Researcher: One tyrosine stands out at this site on the target, a DUF1508 domain-containing protein from Metamycoplasmataceae. It sits in a loop, offering a broad aromatic face where a strand gives way to a helix. The binder is a nanobody, numbered straight along the chain rather than by an antibody scheme.
Target sequence: MAKWFYRLRGSNTTGKNAKSFPCGSAYQYDKAMEIAKEVIDKKQYKEVQIERIQIIKIVRNEGDKGGDKNY
Starting binder sequence: QVQLVESGGGLVQAGDSLRLSCAASGRTSSSFVYAWFRQAPGKEREFVAAIRGSSGSTYYADSVRGRFTISKDNAKNTVNLRMNSLKSEDTAIYYCAANNIVDIEDAAPSEMYDYWGQGTQVTVSS

Folding the sequences together gives this model.
């Protein structure tokens, strides 16, 4: 069964070319919000996006038999 | 925004001890969890141990519990892995990883980490 997780990305810029950076991960939404609030309260970034991610397929080259076994 | 550089790998005999270090720099935070993963030839990357920088809370894979100790020097911003009673099965490339993760119990899956070092080789000969 594919497992959802949340990834947080912080940004200090806005607009069409704004850059964001990874700033956390969590399996539960309330934990993702905890990270987001911490990042905003500590002024690490001006805004935080919370993405919900499900890896639906991993395709590997034939030579990589020992890569990550995660979903 | 975060750089991790591993060091301390090498060739040792079974039963020996070895200490790995991971230097963290850039936009780190006290809320970060730091972890060691390892990957042996022909095998999948596996979790070894994790530590939360702020609290010192730790989490270990069963295969290393009691033999390996993860620690963090907050002044130097380095994460260390003391590996005792090394076995040939511990032969692998060891990777340092980091991210802000609320619960240390969620720190074992590699998908939780956005920042990775390049790895350091540990070889245990019998």
């Amino acid at each position: 069964m594919a497992k959802w997780f949340y990834r947080l990305r912080g940004s200090n810029t806005t607009g069409k070319n704004a850059k964001s950076f990874p700033c956390g991960s969590a399996y539960q939404y309330d934990k993702a919000m905890e990270i987001a609030k911490e990042v905003i309260d500590k002024k690490q970034y001006k805004e935080v996006q919370i993405e919900r991610i499900q890896i639906i397929k991993i395709v590997r080259n034939e030579g990589d038999k020992g890569g990550d076994k995660n979903y | 925004q975060v750089q991790l550089v591993e060091s301390g790998g090498g060739l040792v005999q079974a039963g020996d001890s070895l200490r790995l270090s991971c230097a963290a720099s850039g936009r780190t935070s006290s809320s970060f969890v730091y972890a060691w993963f390892r990957q042996a030839p022909g095998k999948e990357r596996e979790f070894v141990a994790a530590i939360r920088g702020s609290s010192g809370s730790t989490y270990y894979a069963d295969s290393v519990r009691g033999r390996f100790t993860i620690s963090k020097d907050n002044a130097k911003n380095t994460v260390n892995l003391r590996m005792n009673s090394l076995k040939s099965e511990d032969t692998a490339i060891y990777y340092c990883a980091a991210n802000n993760i609320v619960d240390i119990e969620d720190a074992a899956p590699s998908e939780m980490y956005d920042y990775w070092g390049q790895g350091t080789q540990v070889t245990v000969s019998s």
How does the starting design meet that tyrosine?

Modeller: It is the target's Tyr27, and the binder's CDR3 surrounds it: Asp106, Pro109, Glu111 and Met112 all touch it. Elsewhere in CDR3, Asn99 and Asn100 bond to the strand at Gly24 and Ser25, Val102 and Asp103 meet the helix around Lys31, and Asp114 and Tyr115 reach Arg7 and Pro22. CDR1 adds Arg27 near Gln44 and Ser31 at Glu38. Every structure and every effect on binding discussed here comes from a model's prediction of the interface, not from a measurement.

Researcher: Take a CDR3 variant first: N99G, S110D and M112L. Asn99 hydrogen-bonds to Ser25 and to the backbone of Gly24, Ser110 has no steady contact, and Met112 lies against Ser25, Ala26 and Tyr27. What happens?

Modeller: The variant scores far below the starting design, which remains the working design. The prediction no longer settles on one way of docking, so there are no new contacts to read. Glycine has no side chain to replace the hydrogen bonds of Asn99, which may contribute, but the three substitutions cannot be separated.

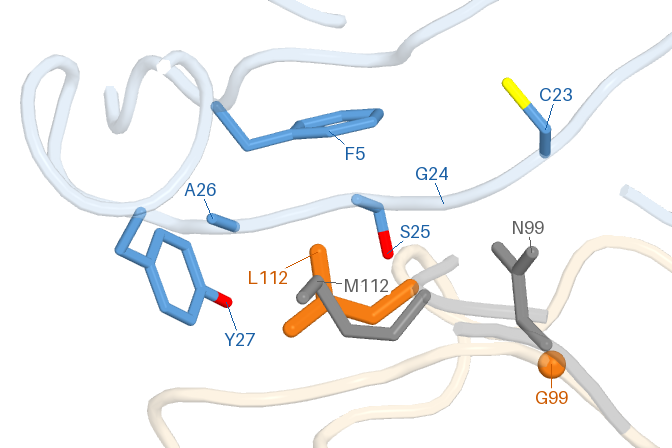
Close-up of N99G and M112L near the target's Gly24, Ser25 and Tyr27, with the old side chains in gray, the new ones in orange and the target's residues in blue. In every panel, a dashed line is a polar contact in that particular model; some don't hold up in repeat predictions, and the text doesn't count them.

Researcher: Now CDR1 and CDR3 together: S31K with I101M. Ser31 hydrogen-bonds to the helix residue Glu38, while Ile101 only grazes Ser25. Does a positive charge help beside that helix?

Modeller: Predicted affinity stays about level, so neither substitution is carried forward. Lys31 forms salt bridges with the target's Glu34 and Glu38, and Met101 makes only light contact with Ser25 and Ile35. Meanwhile Asn100 gives up its bond to Glu38 for one to the backbone of Cys23, and Arg27 leaves Tyr45. The new charge pairs may simply be offset by those losses.

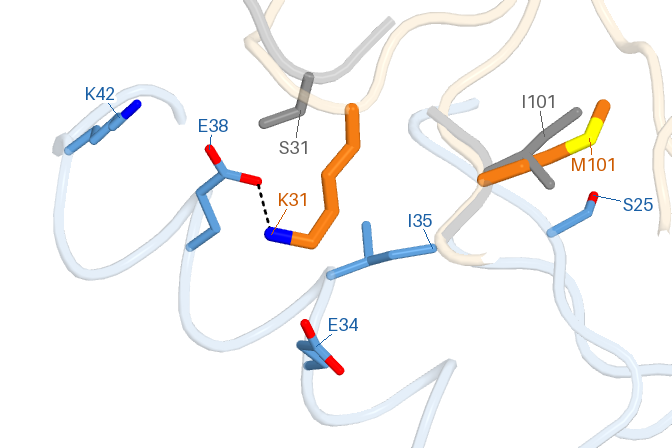
Close-up of S31K and I101M with the target's Ser25, Glu34, Ile35 and Glu38.

Researcher: P109G is a single substitution in CDR3. Pro109 rests against Tyr27, and glycine has no side chain to do the same. How does it compare?

Modeller: It outperforms the starting design in silico, so Gly109 joins the working design. Gly109 keeps only a slight touch on Tyr27, while the neighboring Met112 now also reaches Phe5 on the strand. Tyr115 loses its packing against Pro22 but keeps its hydrogen bond to that residue's backbone. The smaller residue may give the loop room to adjust, though the contacts explain the gain only in part.

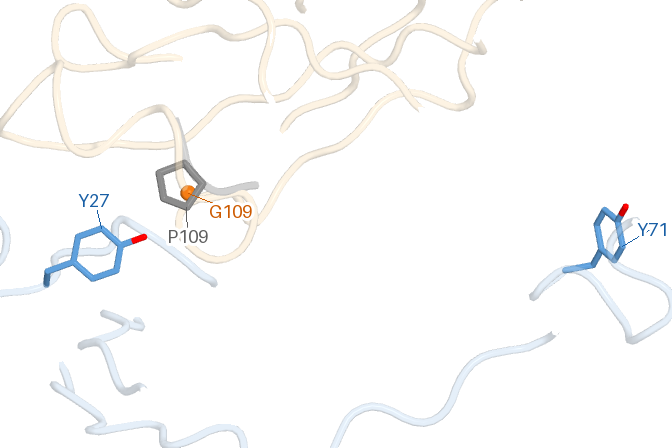
Close-up of P109G with the target's Tyr27 and Tyr71.

Researcher: With Gly109 in place, consider R27K, D114G and Y115R. Arg27 in CDR1 bonds to the backbone of Gln44. At the end of CDR3, Asp114 pairs with Arg7 and touches Pro22, and Tyr115 bonds to the backbone of Pro22.

Modeller: This combination is computed to be strongly unfavorable, and the working design is unchanged. No dependable interface emerges from the prediction. D114G removes a negative charge that faces Arg7 while Y115R adds a positive one close by, so charge is a plausible cause. R27K changes at the same time, however, and no single substitution can be blamed.

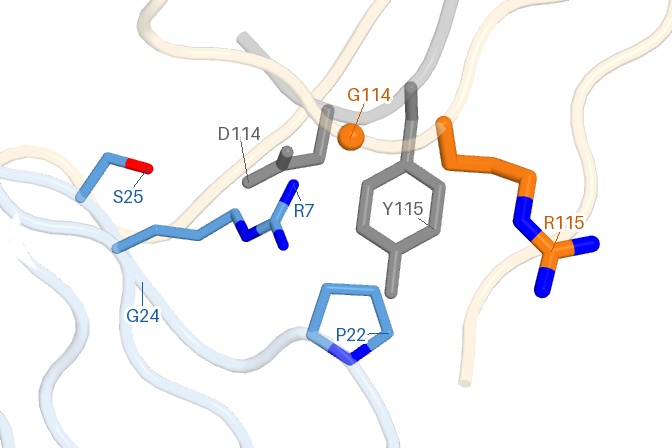
Close-up of D114G and Y115R with the target's Arg7, Pro22, Gly24 and Ser25.

Researcher: What about N99S with E111Y? Asn99 holds Ser25 and the Gly24 backbone, as before. Glu111 lies against Phe5 and Tyr27 and also hydrogen-bonds to Tyr27.

Modeller: The variant scores far below the working design, so both residues revert. This time the contacts can be read. Ser99 only brushes Gly24 and Ser25, perhaps because its side chain is shorter. Tyr111 stays on Phe5 but turns to Ile55 and Tyr71, leaving Tyr27 altogether. Asp114 gains a bond to the Gly24 backbone and Tyr115 returns to Pro22, yet the predicted result is still poor. The pair does not show which change costs more.

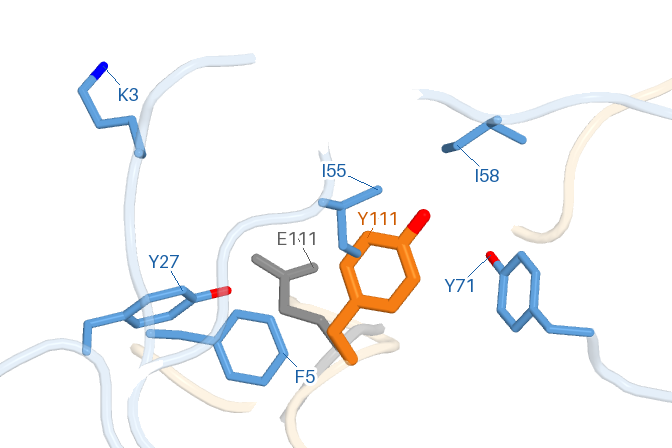
Close-up of E111Y with the target's Phe5, Tyr27, Ile55 and Tyr71.

Researcher: N100V stands alone. Asn100 shares a backbone-to-backbone hydrogen bond with Ser25, touches Ile35 and uses its side chain to bond to Glu38. Is that last bond needed?

Modeller: Predicted affinity hardly moves, and Asn100 stays. Val100 keeps the backbone bond to Ser25 and the contact with Ile35, adding Cys23, but it cannot bond to Glu38. Greasy contact may make up for the lost polar one, which suggests that the side chain's bond to Glu38 is not essential here.

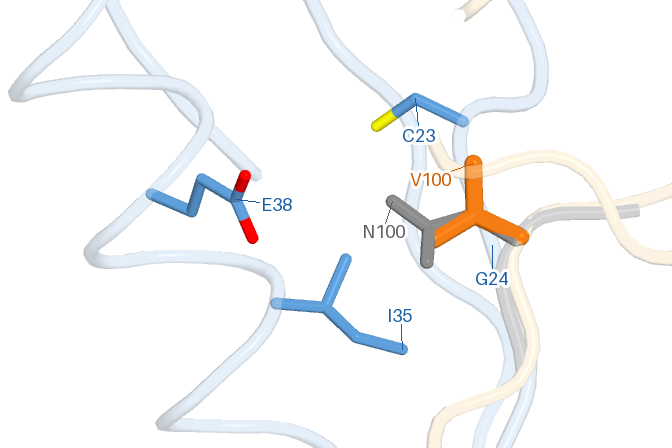
Close-up of N100V with the target's Cys23, Gly24, Ile35 and Glu38.

Researcher: Next, two acidic CDR3 residues: D103E and D106L. Asp103 forms a salt bridge with the helix residue Lys31, and Asp106 lies against Tyr27.

Modeller: The pair underperforms by a wide margin in silico, and the working design stands. The model finds no interface it can trust. Glutamate keeps the charge of Asp103, so a missing charge cannot be the problem at that position; its extra length might be. The effect of D106L is not isolated either.

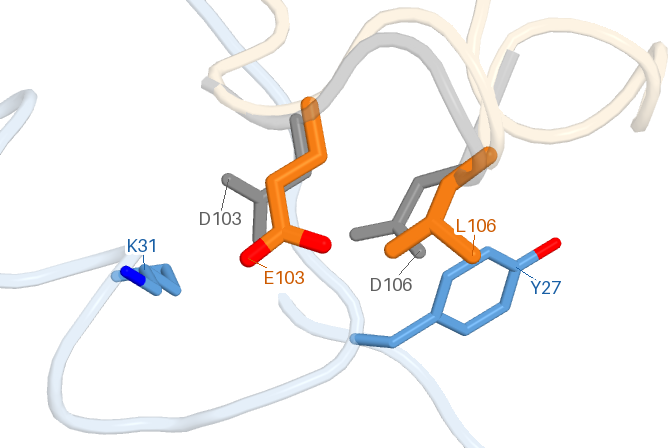
Close-up of D103E and D106L with the target's Tyr27 and Lys31.

Researcher: V102A and G109L shrink one CDR3 side chain and enlarge another. Val102 sits against Lys31, Glu34 and Ile35 on the helix; Gly109 just meets Tyr27. Does the trade pay?

Modeller: No, predicted affinity decreases, and neither substitution is kept. Leu109 does rest against Tyr27, but the whole binder shifts. Ala102 now touches Ala26 and Lys31 and shares a backbone bond with Ser25, having left Glu34 and Ile35. Asn100 also loses Glu38, and Glu111 no longer lies against Tyr27. Alanine may be too small to hold the helix contacts, though G109L could also drive the shift.

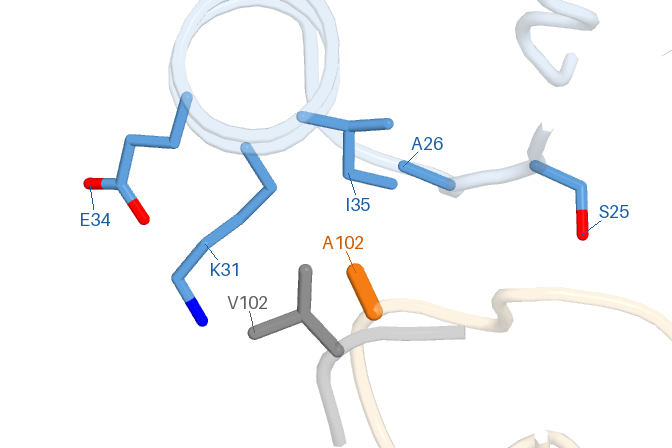
Close-up of V102A with the target's Ser25, Ala26, Lys31, Glu34 and Ile35.

Researcher: Then try the opposite at that position, alone: V102L, a larger greasy side chain facing the same Lys31, Glu34 and Ile35.

Modeller: It also scores below the working design, so Val102 remains. Leu102 touches the same three helix residues, but its neighbors suffer: Ser31 loses its bond to Glu38, Asn100 leaves Ile35, and Arg27 loses the Gln44 backbone. The extra bulk may push the surroundings out of place, which would make valine's size a good match.

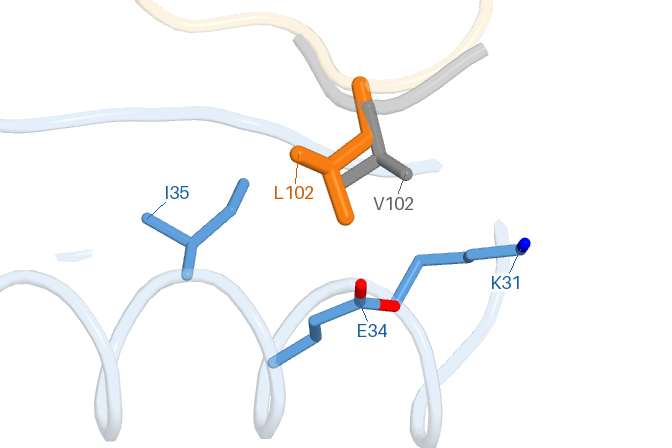
Close-up of V102L with the target's Lys31, Glu34 and Ile35.

Researcher: S30R, D106H and E111M come together. Ser30 in CDR1 has a faint contact with Lys42, Asp106 lies against Tyr27, and Glu111 both touches and hydrogen-bonds to Tyr27 while resting on Phe5.

Modeller: The variant is computed to be far less favorable than the working design, and none of it is retained. Once more the predicted docking is too uncertain to assign contacts. Methionine cannot replace the hydrogen bond of Glu111, which may matter, but three simultaneous substitutions leave the cause open.

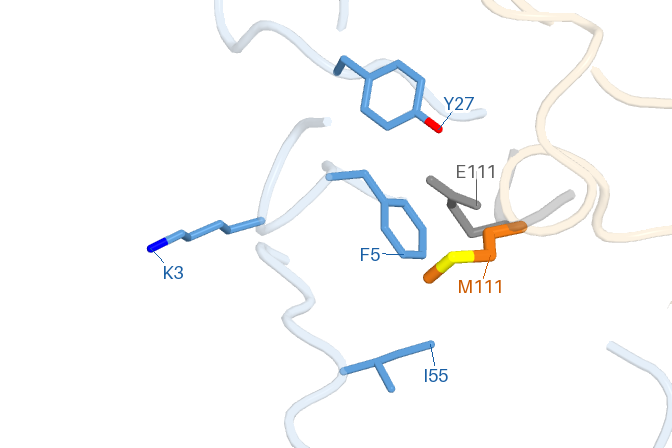
Close-up of E111M with the target's Phe5, Tyr27 and Ile55.

Researcher: A milder-looking set is S30K, D106N and Y115F. Ser30 and Asp106 have the contacts just described, and Tyr115 bonds to the backbone of Pro22.

Modeller: Predicted affinity drops sharply all the same, and the working design holds. Lys30 still only skims Lys42, and Asn106 still rests on Tyr27. Phe115 lies against Pro22 but has no hydroxyl, so its hydrogen bond is gone. Asn99 also loses the Gly24 backbone. Those lost bonds may contribute, but they look modest beside so large a fall, and the contacts do not fully explain it.

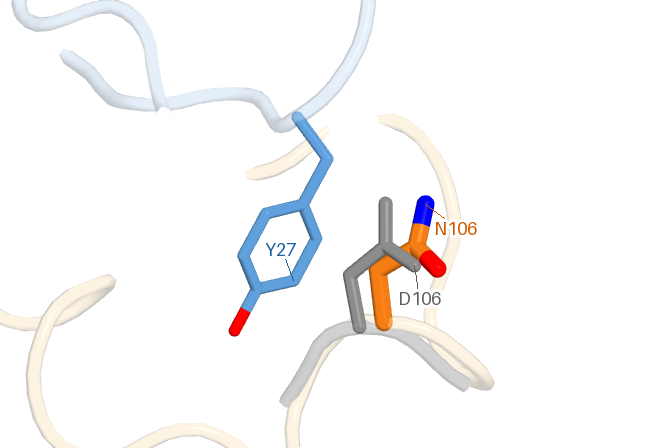
Close-up of D106N with the target's Tyr27.

Researcher: S30G tests that CDR1 position by itself, removing the side chain that meets Lys42.

Modeller: It scores level with the working design, which keeps Ser30. Gly30 has no steady contact with the target. The light touch on Lys42 therefore seems to add little in this context.

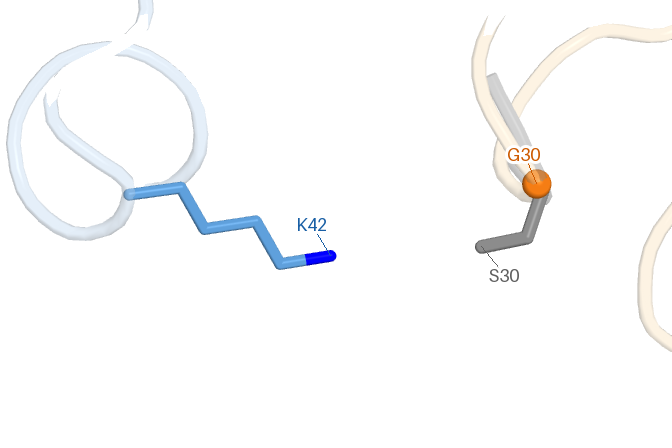
Close-up of S30G with the target's Lys42.

Researcher: S31W, M112L and Y113L change both loops. Ser31 bonds to Glu38, Met112 covers Phe5, Ser25, Ala26 and Tyr27, and Tyr113 has no steady contact.

Modeller: This variant scores above the working design, and all three substitutions are carried forward. Trp31 keeps a hydrogen bond to Glu38 and also lies against Glu38 and Ile35. Around it, the backbones of Thr28 and Ser30 bond to Gln44 and Glu38, and Ser29 bonds to Glu38 too. Leu112 covers the same four residues as methionine did, and Leu113 still touches nothing steadily. The broad aromatic ring at 31 is a likely contributor, but the trio does not prove it.

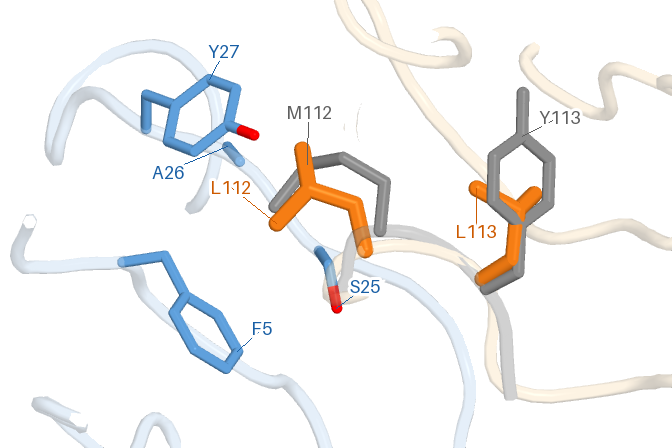
Close-up of M112L and Y113L with the target's Phe5, Ser25, Ala26 and Tyr27.

Researcher: From this new base, take N100R, E111Y and L112V. Asn100 now bonds to the backbones of Cys23 and Ser25 and touches Ile35; Glu111 and Leu112 cover Phe5 and Tyr27.

Modeller: It falls far below the working design in silico, so all three revert. The model offers no reliable docking. Arginine is long and charged where Asn100 meets Cys23 and Ile35, a plausible source of trouble, but the other two substitutions may share in it.

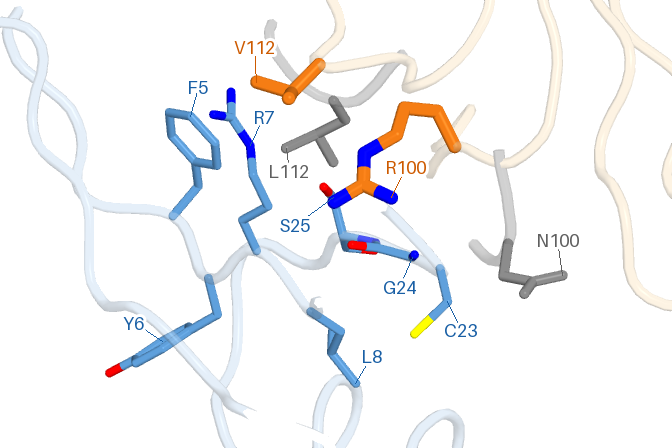
N100R and L112V laid onto the earlier design's pose, with the target's Phe5, Cys23, Gly24 and Ser25.

Researcher: W31K, D103E and D114Y are next. Trp31 meets Ile35 and Glu38, Asp103 pairs with Lys31, and Asp114 lies against Pro22.

Modeller: The combination is computed to be highly unfavorable, leaving the working design as it is. Its contacts cannot be read with any confidence. Lysine gives up the aromatic surface of Trp31, one possible factor among three that the result does not separate.

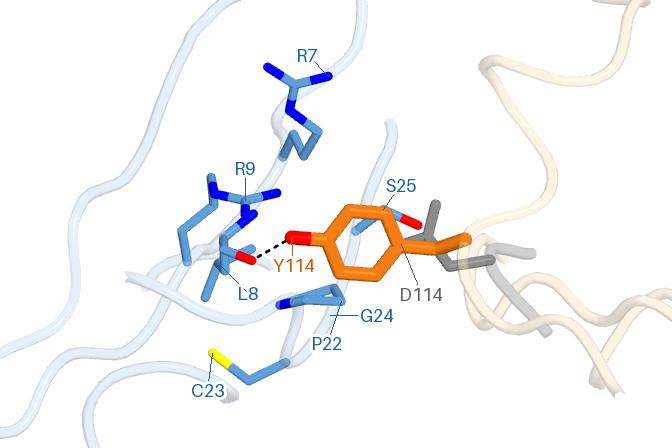
Close-up of D114Y with the target's Arg7, Pro22, Gly24 and Ser25.

Researcher: And L112H with D114A? Leu112 covers Phe5, Ser25, Ala26 and Tyr27, while Asp114 lies against Pro22.

Modeller: Predicted affinity decreases greatly, and both substitutions are dropped. No trustworthy interface remains. Histidine is more polar than leucine, which may suit the contact with Phe5 poorly, but alanine also removes the charge and bulk of Asp114.

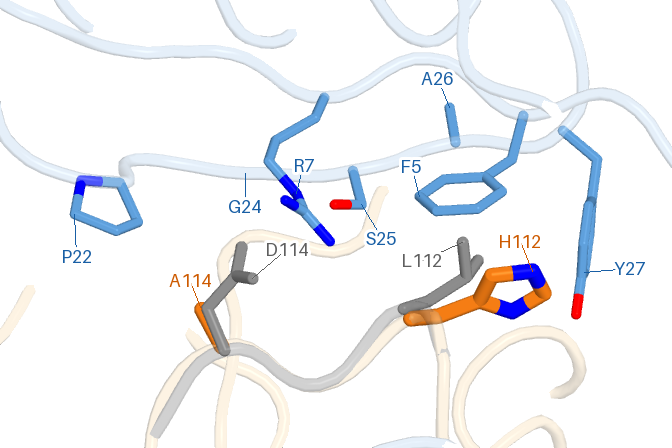
L112H and D114A laid onto the earlier design's pose, with the target's Phe5, Pro22, Ser25 and Tyr27.

Researcher: W31Y and G109H put a different ring in CDR1 and a side chain back beside Tyr27. Trp31 has its contacts with Ile35 and Glu38; Gly109 has only its slight touch on Tyr27.

Modeller: The pair outperforms the working design in silico and is carried forward. Tyr31 hydrogen-bonds to Glu34 and lies against Glu34, Ile35 and Glu38. His109 rests against Tyr27. Some contacts go: Thr28 and Ser29 lose their hydrogen bonds, and Leu112 leaves Ala26. Two aromatic side chains that can also bond may suit this surface, but their shares are not separated.

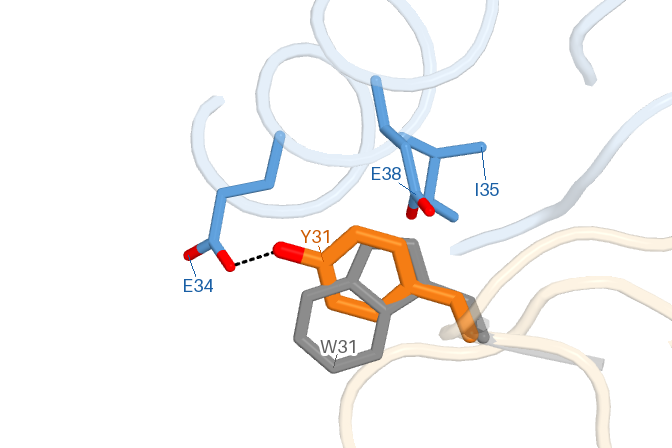
Close-up of W31Y with the target's Glu34, Ile35 and Glu38.

Researcher: Which design finishes best, and what does it carry?

Modeller: This last one does, with a predicted affinity far above the start. It carries S31Y, P109H, M112L and Y113L.
Final binder sequence: QVQLVESGGGLVQAGDSLRLSCAASGRTSSYFVYAWFRQAPGKEREFVAAIRGSSGSTYYADSVRGRFTISKDNAKNTVNLRMNSLKSEDTAIYYCAANNIVDIEDAAHSELLDYWGQGTQVTVSS

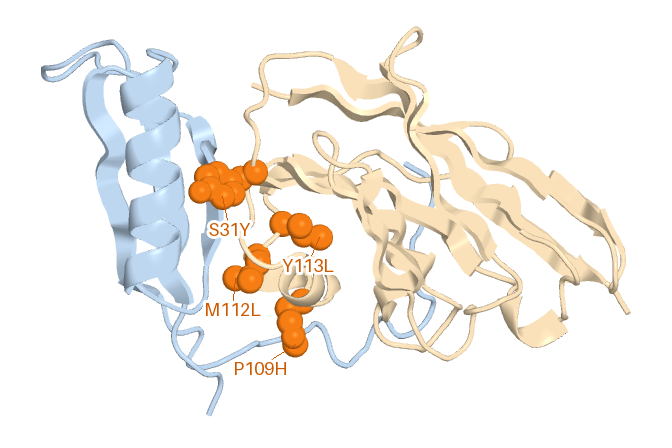
The whole final complex, with the target in pale blue, the binder in pale orange and the side chains that differ from the start as orange spheres.

Researcher: So what does this target want from a binder?

Modeller: The predictions favor a CDR3 that grips Tyr27 and the neighboring strand, with CDR1 closing over the helix. At 31, they favor an aromatic residue that can also hydrogen-bond to Glu34 or Glu38; lysine is only neutral in the one variant that keeps a predicted interface. At 102, valine is the safest choice: leucine alone scores worse, and so does alanine paired with G109L.

Around Tyr27, glycine at 109 beats proline on its own, and histidine does well alongside W31Y. Leucine at 112 appears in both a failed trio and a successful one, so its own effect is open; valine and histidine there appear only in failures. Glu111 is best kept, since tyrosine and methionine occur only in variants that score far worse.

The same caution covers Asn99, Asp103, Asp106, Asp114 and Tyr115. Every variant that changes them does much worse, but always in combination. Keeping a side chain that bonds to the strand at 99, the shorter acid facing Lys31 at 103, an acid at 106 and 114, and a tyrosine at 115 is therefore the prudent reading, not a proven need. Position 100 tolerates valine, while arginine appears only in a failure. Ser30 can lose its side chain at no predicted cost in the earlier context, before CDR1 changes.

What to avoid, on these predictions, is altering several of those CDR3 contacts at once, or trading a well-fitted side chain for a bigger one just to gain surface.